# Editing a minibinder against a Legionella phosphoesterase domain protein

The target is the Swiss Army Knife 2H phosphoesterase domain-containing protein from Legionella.

Target sequence: MKEHFEQYNMIHLSCKTALNKAGTLKTEGLLEQCDNYCYLKIDDDYIHLIYPILSAHYDVDKPDYFRLPEDVGAHISVIYPEENVTLNREHIGQKHFFRVDGLIKAKFGLKEYFVLSVTSPTLAVFRQKYYLDPKPTFKGQQVVFHITVGVRTEPDNIIIE

Starting binder: SEEDKFFRNQAKSVANAFLPDPELRKLLEKLKEKILKSPKYKRKMLKKMDKISDAKMAGPREKTEKAKQEFVDALKEIEKQ

A model of the two together, with the target as the first chain:
């Protein structure tokens, strides 16, 4: 019970334009794997089309997922490396589905994440096959499945008197 | 504080998943309170831990190993101070 931690500094955002745009996008993706990291690769338009809407309303940067050809792009993290699971490569390419539930801003350490929260019964079942909690653990905290559409990092000079 | 609670949780996760060497885990535990009492050290180590977390999601194994080594080097530097 208490292992389901309180969400740190979480704020629900009511940007209807962003949520409406999300409603036009495909709600499925394909499982990908890199070492002990498993993610659902989804339509890059979740970031390309929604980030500009967010940046018009909030001080936010585009997620840094598109610098190199091998970068993940838009995705939903399914199993984080810190969960330390040996993954079976036969799952690569499996299709999974999700529903977008809302838009959230959450602070994790030095970063604020702007995310679409999602529900995916098929991803939760996939995690349970590895004996994991249905919710992932990121930076030591349980999180809902989500699509990161914006990030804000605290500047190095914010500690100036 | 909430920031200190976050630090402790992330540090535990980093130690368990990315620091297999028991002596490095001991060093982290030894220095944890010293780090938390210093806003400078706390921010520095949060940045190093974030880099480890982001490297695994963003790219090749070499980025993760570099981020791990930078974290370890920062611990050893703080130990000397």
């Amino acid at each position: 019970m208490k292992e389901h931690f309180e969400q740190y500094n979480m704020i629900h955002l009511s940007c209807k334009t962003a949520l409406n745009k999300a409603g036009t996008l495909k709600t499925e993706g394909l499982l990908e794997q890199c070492d002990n990291y498993c993610y659902l690769k989804i339509d890059d338009d979740y970031i390309h089309l929604i980030y500009p809407i967010l940046s018009a309303h909030y001080d936010v940067d585009k997620p840094d997922y598109f610098r190199l050809p091998e970068d993940v792009g838009a995705h939903i993290s399914v199993i984080y490396p810190e969960e330390n699971v040996t993954l079976n490569r036969e799952h690569i390419g499996q299709k999974h589905f999700f529903r977008v539930d809302g838009l959230i801003k959450a602070k994790f350490g030095l970063k604020e994440y702007f995310v679409l929260s999602v529900t995916s019964p098929t991803l939760a079942v996939f995690r349970q096959k590895y004996y994991l909690d249905p919710k992932p653990t990121f930076k030591g905290q349980q999180v809902v499945f989500h699509i990161t559409v914006g990030v804000r990092t605290e500047p190095d000079n914010i500690i100036i008197e | 504080s909430e920031e200190d609670k976050f630090f402790r949780n992330q540090a535990k996760s980093v130690a368990n998943a990315f620091l297999p060497d028991p002596e490095l885990r001991k060093l982290l535990e030894k220095l944890k309170e010293k780090i938390l009492k210093s806003p400078k050290y706390k921010r520095k180590m949060l940045k190093k831990m974030d880099k480890i977390s982001d490297a695994k999601m963003a790219g090749p194994r070499e980025k993760t190993e570099k981020a791990k080594q930078e974290f370890v080097d920062a611990l050893k530097e703080i130990e000397k101070q």

All structures and binding outcomes here are computed predictions, and none comes from an experiment.

1. The first step changes serine 13 to glycine in the binder's helix 1, and predicted binding is weaker. Ser13 donates or accepts a hydrogen bond with the target's Glu82, whereas glycine has no side chain and only grazes that residue. The binder's Glu2 also loses contact with target Tyr8. The missing hydroxyl plausibly costs something in this setting. The starting design remains the baseline, the best design so far.

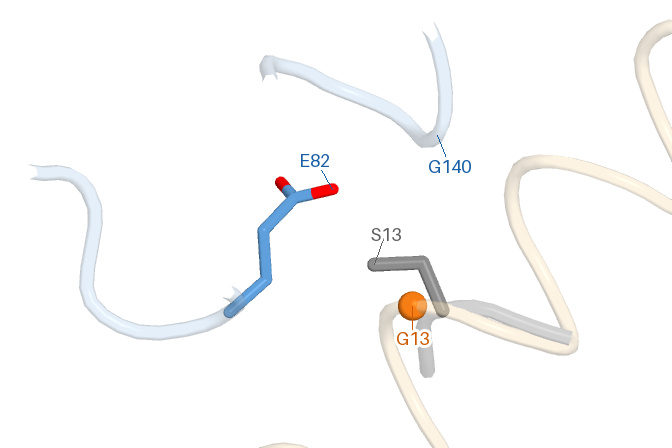
Serine 13 to glycine, with the old side chain in gray, the new residue in orange, and target Glu82 and Gly140 in blue. Throughout, dashed lines are the polar contacts of just the one model drawn; the description keeps to bonds found in a majority of the models.

2. Phenylalanine 6 to glutamate, also in helix 1, scores below the baseline. The Phe6 ring lies against the target's Phe108, Gly109, Lys139 and Gln141, while glutamate only brushes target Tyr8, Asn9 and Gln141. A charged group is probably a poor substitute for a ring beside Phe108. The edit is dropped.

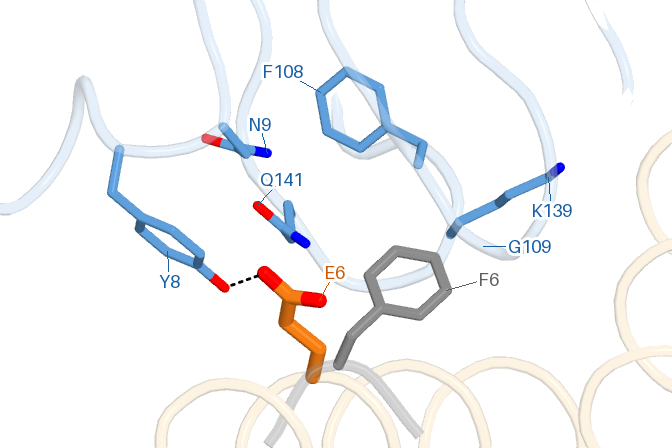
Phenylalanine 6 to glutamate, with target Phe108, Gly109, Lys139 and Gln141.

3. This step combines arginine 43 to glutamine and lysine 47 to glutamine in helix 3 with proline 60 to arginine in the following loop. Predicted binding is much stronger. Both glutamines trade salt bridges for hydrogen bonds with target Asp156. Pro60 has no lasting contact, but Arg60 forms salt bridges with target Asp64 and Asp71, hydrogen bonds to the Asp64 backbone and rests against Leu68. Reaching this acidic patch may explain the gain, despite the target's positive Arg67 nearby, though the step cannot separate the edits. All three enter the baseline.

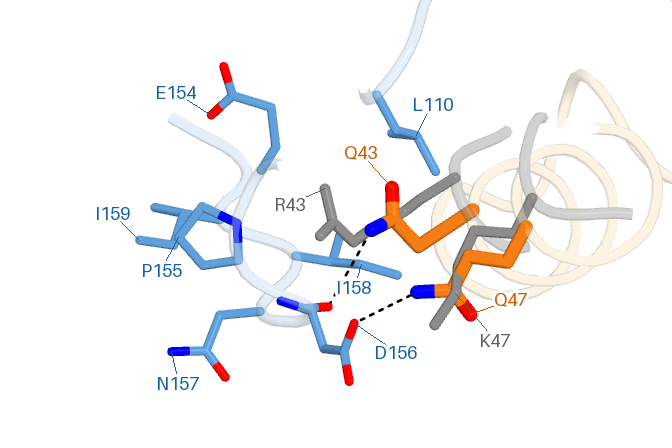
Arginine 43 to glutamine and lysine 47 to glutamine, with target Leu110 and the stretch from Glu154 to Ile159.

4. Glutamine 43 to threonine and aspartate 50 to serine in helix 3, with glycine 59 to leucine in the loop, score far below the baseline. The variant cannot be placed reliably on the target, so its contacts are unknown. Serine cannot keep Asp50's salt bridge to target Lys139, and leucine might restrict the loop beside the binder's Arg60, but either explanation is conjecture. No edit is kept.

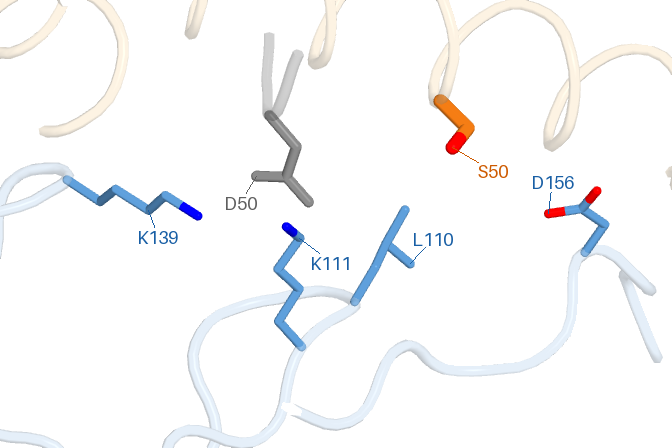
Aspartate 50 to serine, laid onto the earlier design's pose, with target Leu110, Lys111, Lys139 and Asp156.

5. Phenylalanine 6 to leucine comes with two helix 3 edits, lysine 40 to arginine and alanine 58 to glutamine, and predicted binding is much weaker. Leu6 meets target Gln141 in place of Phe108, Gly109 and Lys139. Gln58 loses the backbone-to-backbone hydrogen bond that Ala58 makes with target Val72. Arg40 gains a salt bridge to target Glu161, apparently too little to compensate. The baseline stands.

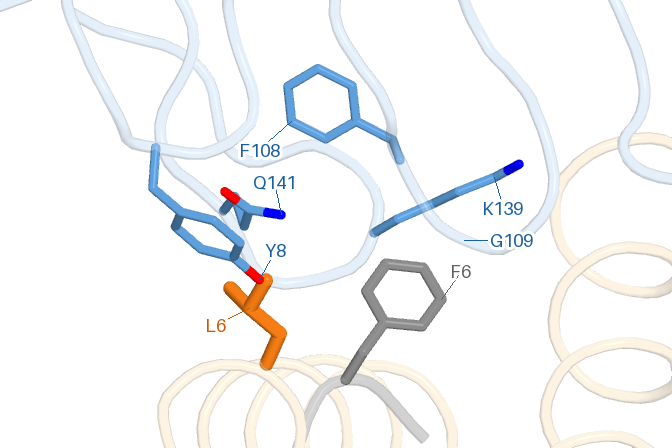
Phenylalanine 6 to leucine, with target Tyr8, Phe108, Gly109, Lys139 and Gln141.

6. With glutamine 43 to serine and leucine 46 to phenylalanine in helix 3, plus lysine 63 to glutamine in helix 4, predicted binding is about unchanged. Ser43 gives up target Asp156 and Ile158, and Gln63 loosens the contact with target Leu68. Phe46 keeps target Leu110 and adds Gly109. Either these positions are tolerant or the gains and losses cancel. The edits are not carried forward.

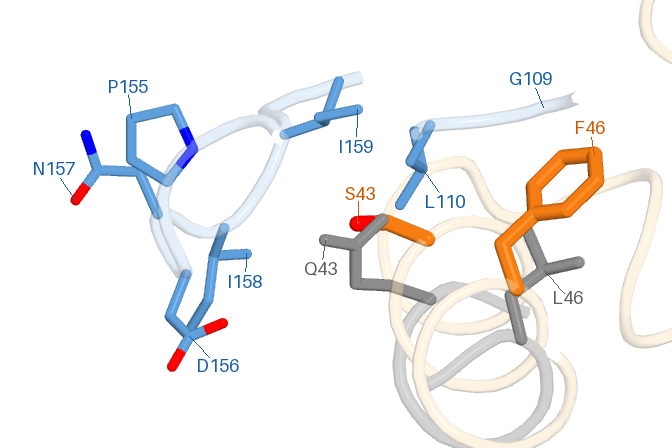
Glutamine 43 to serine and leucine 46 to phenylalanine, with target Gly109, Leu110, Asp156 and Ile158.

7. Arginine 60 to tryptophan, in the loop, scores far below the baseline. No dependable bound arrangement emerges. A bulky, neutral indole cannot form arginine's salt bridges with target Asp64 and Asp71, which is a likely cause. Because the edit comes alone, it gives direct evidence that the side chain at this position matters. Arg60 stays.

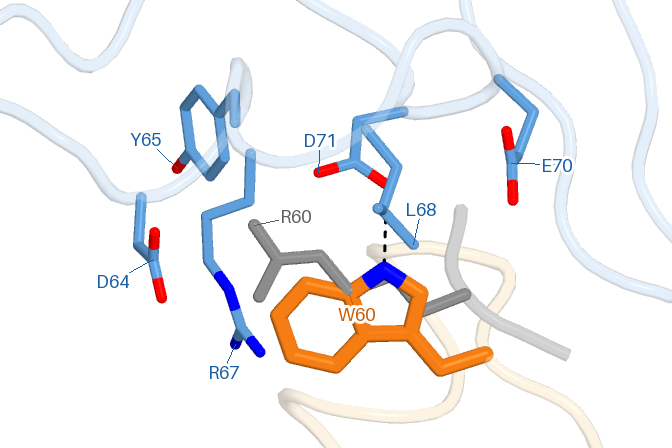
Arginine 60 to tryptophan, with target Asp64, Arg67, Leu68 and Asp71.

8. Asparagine 9 to aspartate in helix 1 joins glutamine 43 to tyrosine and lysine 56 to alanine in helix 3. Predicted binding is much weaker. Asp9 gains a hydrogen bond to target Gln141. Tyr43 leans on target Leu110 and Ile159, but neither it nor the binder's Gln47 hydrogen bonds to target Asp156. Ala56 still touches target Pro81, yet lacks the amino group that pairs with Asp35 and bonds to the Cys34 backbone. These polar losses may outweigh the gains, and the edits are discarded.

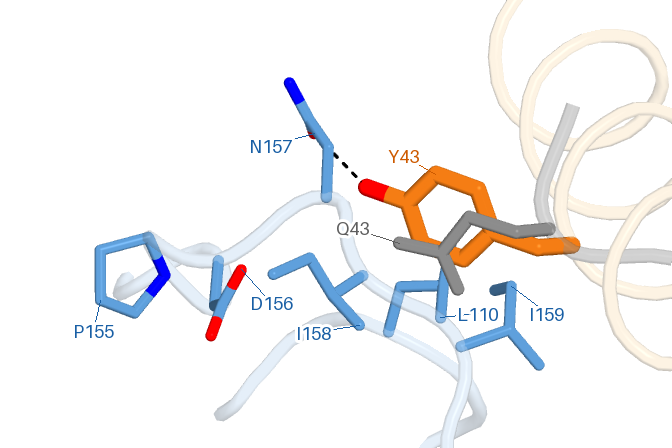
Glutamine 43 to tyrosine, with target Leu110, Asp156, Ile158 and Ile159.

9. Changing aspartate 54 to valine in helix 3 makes predicted binding much weaker. Asp54 forms a salt bridge with target Lys111, which the nonpolar valine hardly reaches. The binder's Asp50 picks up a bridge to that lysine, while its Met57 loses a backbone hydrogen bond to target His75. The result suggests that pairing Lys111 from another position is not an adequate replacement. Asp54 is retained.

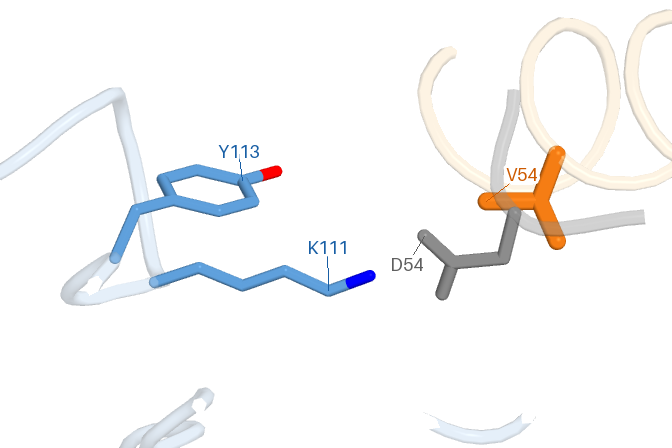
Aspartate 54 to valine, with target Lys111 and Tyr113.

10. Phenylalanine 18 to tyrosine, in helix 1, scores above the baseline. Both rings sit against target Pro81, a common pairing of an aromatic side chain with proline. The added hydroxyl makes no evident new bond to the target, so the contacts do not explain the gain. Tyr18 joins the baseline.

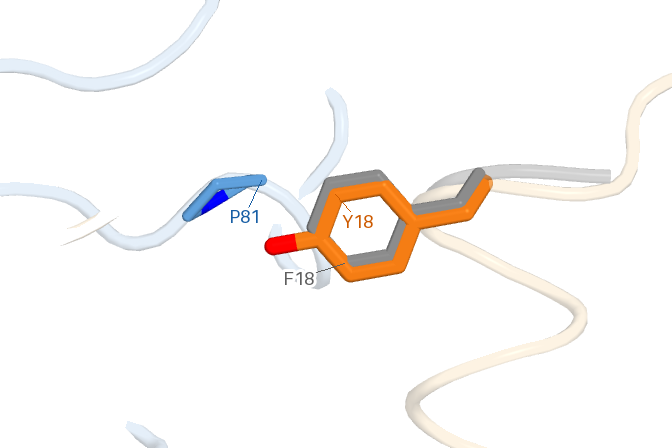
Phenylalanine 18 to tyrosine, with target Pro81.

11. Glutamine 10 to tyrosine and serine 13 to glycine in helix 1 come with serine 53 to aspartate in helix 3, and predicted binding is stronger. Tyr10 keeps the contact with target Lys139 and offers a broad ring to its long side chain. Asp53 settles against target Phe138 and Lys139, where Ser53 only skims the lysine. Gly13 again loses the hydrogen bond to target Glu82. Since that edit alone scores lower in step 1, its companions may be compensating, or its cost may differ in this background. All three are carried forward.

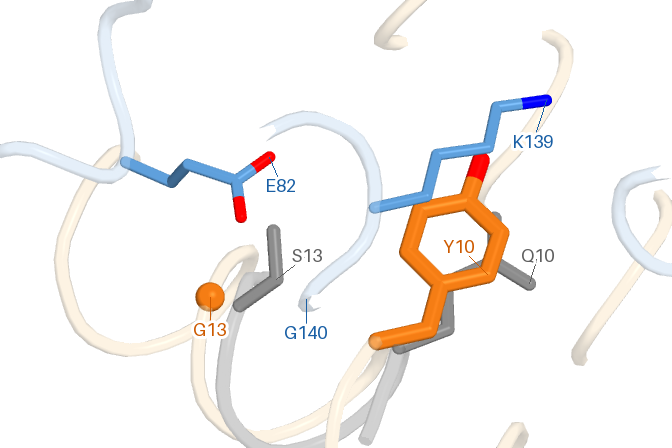
Serine 13 to glycine and glutamine 10 to tyrosine, with target Glu82, Lys139 and Gly140.

12. Aspartate 54 to glutamate scores below the baseline. The salt bridge to target Lys111 survives, but the binder's Asp53 loses contact with target Lys139, and its Met57 loses the backbone bond to target His75. The extra methylene may nudge this part of helix 3 out of place. Together with step 9, this suggests that both charge and length matter, and aspartate stays.

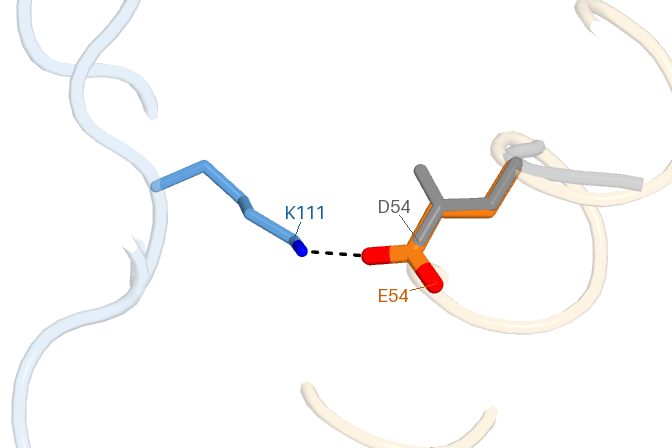
Aspartate 54 to glutamate, with target Lys111.

13. Three helix 3 edits, proline 39 to glutamate, aspartate 50 to glutamate and alanine 58 to phenylalanine, give much weaker predicted binding. Position 39 remains at the fringe of the interface. Glu50 keeps the bridge to target Lys139 and adds a hydrogen bond to the Leu110 backbone. Phe58 presses against target Tyr65 and Val72 but forfeits the backbone bond to Val72, and the binder's Asp53 loses target Phe138 and Lys139. The added bulk may disturb how the helix sits. None is kept.

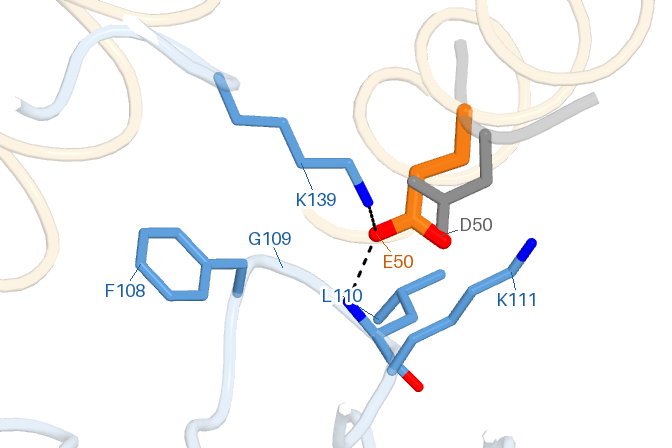
Aspartate 50 to glutamate, with target Phe108, Gly109, Leu110, Lys111 and Lys139.

14. Aspartate 53 to phenylalanine and alanine 58 to lysine in helix 3, with arginine 60 to asparagine in the loop, score far below the baseline. Phe53 adds contact with target Tyr80. Lys58 forms a salt bridge with target Asp64, but lies near the like-charged Arg67 and loses the bond to Val72. The short, neutral Asn60 holds no stable contact. A positive charge at position 58 does not appear to make up for these losses, and the baseline is unchanged.

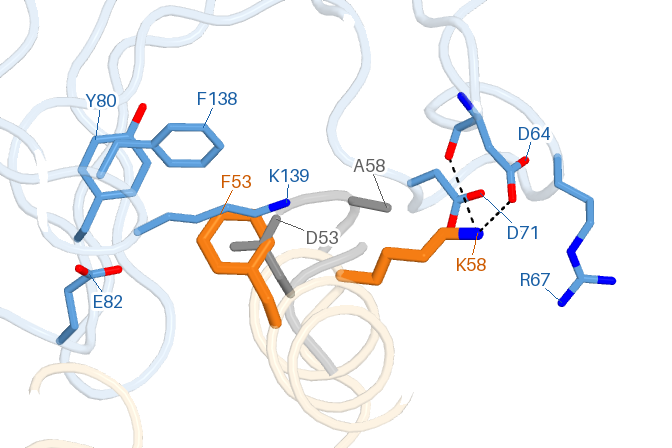
Aspartate 53 to phenylalanine and alanine 58 to lysine, with target Asp64, Arg67, Tyr80, Phe138 and Lys139.

15. This step makes tyrosine 10 to aspartate in helix 1, alanine 58 to leucine in helix 3 and glycine 59 to histidine in the loop. Predicted binding is much weaker, and the binder's placement is too uncertain to read contacts from. In the baseline, Tyr10 lies along target Lys139, and the small Ala58 and Gly59 sit by target Val72. Losing the ring or crowding the loop could each be responsible. The edits are dropped.

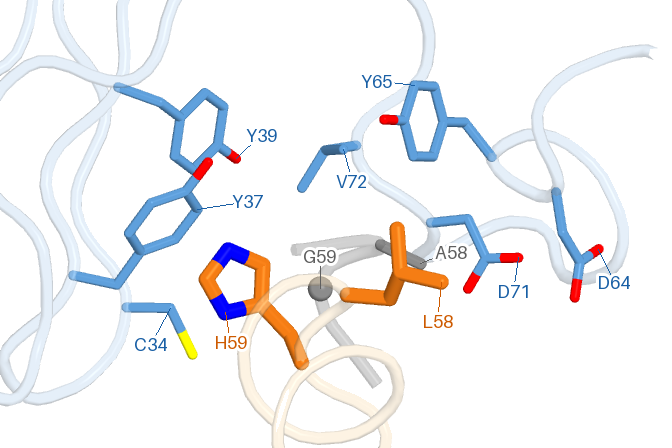
Alanine 58 to leucine and glycine 59 to histidine, with target Tyr37, Asp64, Tyr65, Asp71 and Val72.

16. With tyrosine 10 to lysine, leucine 46 to phenylalanine and alanine 58 to valine, the design scores far below the baseline. Again the modelled complex is unreliable. Lys10 could repel target Lys139, and the branched valine could strain the end of helix 3 near target Val72. Phe46 is a less likely cause, since the variant carrying it in step 6 scores level with its baseline. Nothing is carried forward.

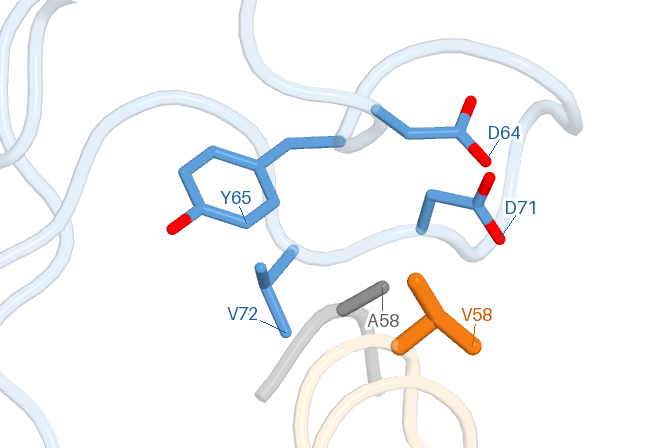
Alanine 58 to valine, with target Asp64, Tyr65, Asp71 and Val72.

17. Glycine 13 to phenylalanine and asparagine 16 to proline in helix 1, with proline 39 to glutamate in helix 3, make predicted binding much weaker. Phe13 only brushes target Gly140, and neither Pro16 nor Glu39 holds a contact. The binder's Ala17 loses target Pro81, and its Lys56 loses the bridge to target Asp35. Proline lacks the backbone amide hydrogen that a helix uses, so it may distort helix 1, though its effect is not isolated. The baseline stands.

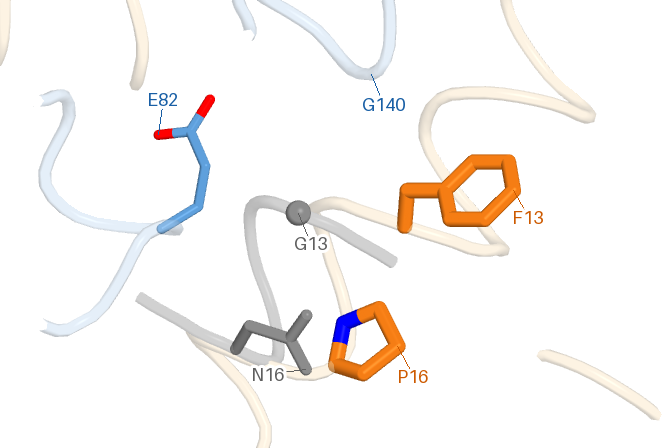
Glycine 13 to phenylalanine and asparagine 16 to proline, with target Glu82 and Gly140.

The best design is the one from step 11, and its predicted binding is much stronger than that of the starting design. It carries Gln43, Gln47 and Arg60 from step 3, Tyr18 from step 10, and Tyr10, Gly13 and Asp53 from step 11.

Final binder: SEEDKFFRNYAKGVANAYLPDPELRKLLEKLKEKILKSPKYKQKMLQKMDKIDDAKMAGRREKTEKAKQEFVDALKEIEKQ

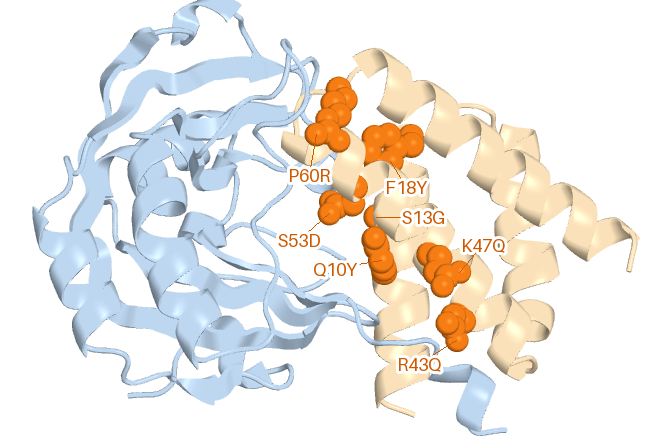
The whole final complex, with the target in pale blue, the binder in pale orange and the side chains that differ from the start as orange spheres.

The predictions favor a binder that matches the target's charges with side chains of suitable length. The clearest cases are arginine at binder position 60, facing target Asp64 and Asp71, and aspartate at 54, facing target Lys111. The binder's Asp50 also pairs with target Lys139, and its Lys56 and Arg61 with target Asp35, although none of these is tested alone.

Aromatic side chains are favored on helix 1: phenylalanine at 6 beside target Phe108, tyrosine at 18 against target Pro81 and, less certainly, tyrosine at 10 along target Lys139. At the end of helix 3, the binder's Met57 and Ala58 make backbone hydrogen bonds to target His75 and Val72, and small residues appear to suit positions 58 and 59. Every variant that enlarges either one scores far lower, though always alongside other edits.

The predictions argue against replacing the binder's Arg60, neutralizing or lengthening its Asp54, putting an acid at position 6 and, more tentatively, placing proline within helix 1. Extra contacts seem to help little when they come at the expense of these salt bridges and backbone bonds.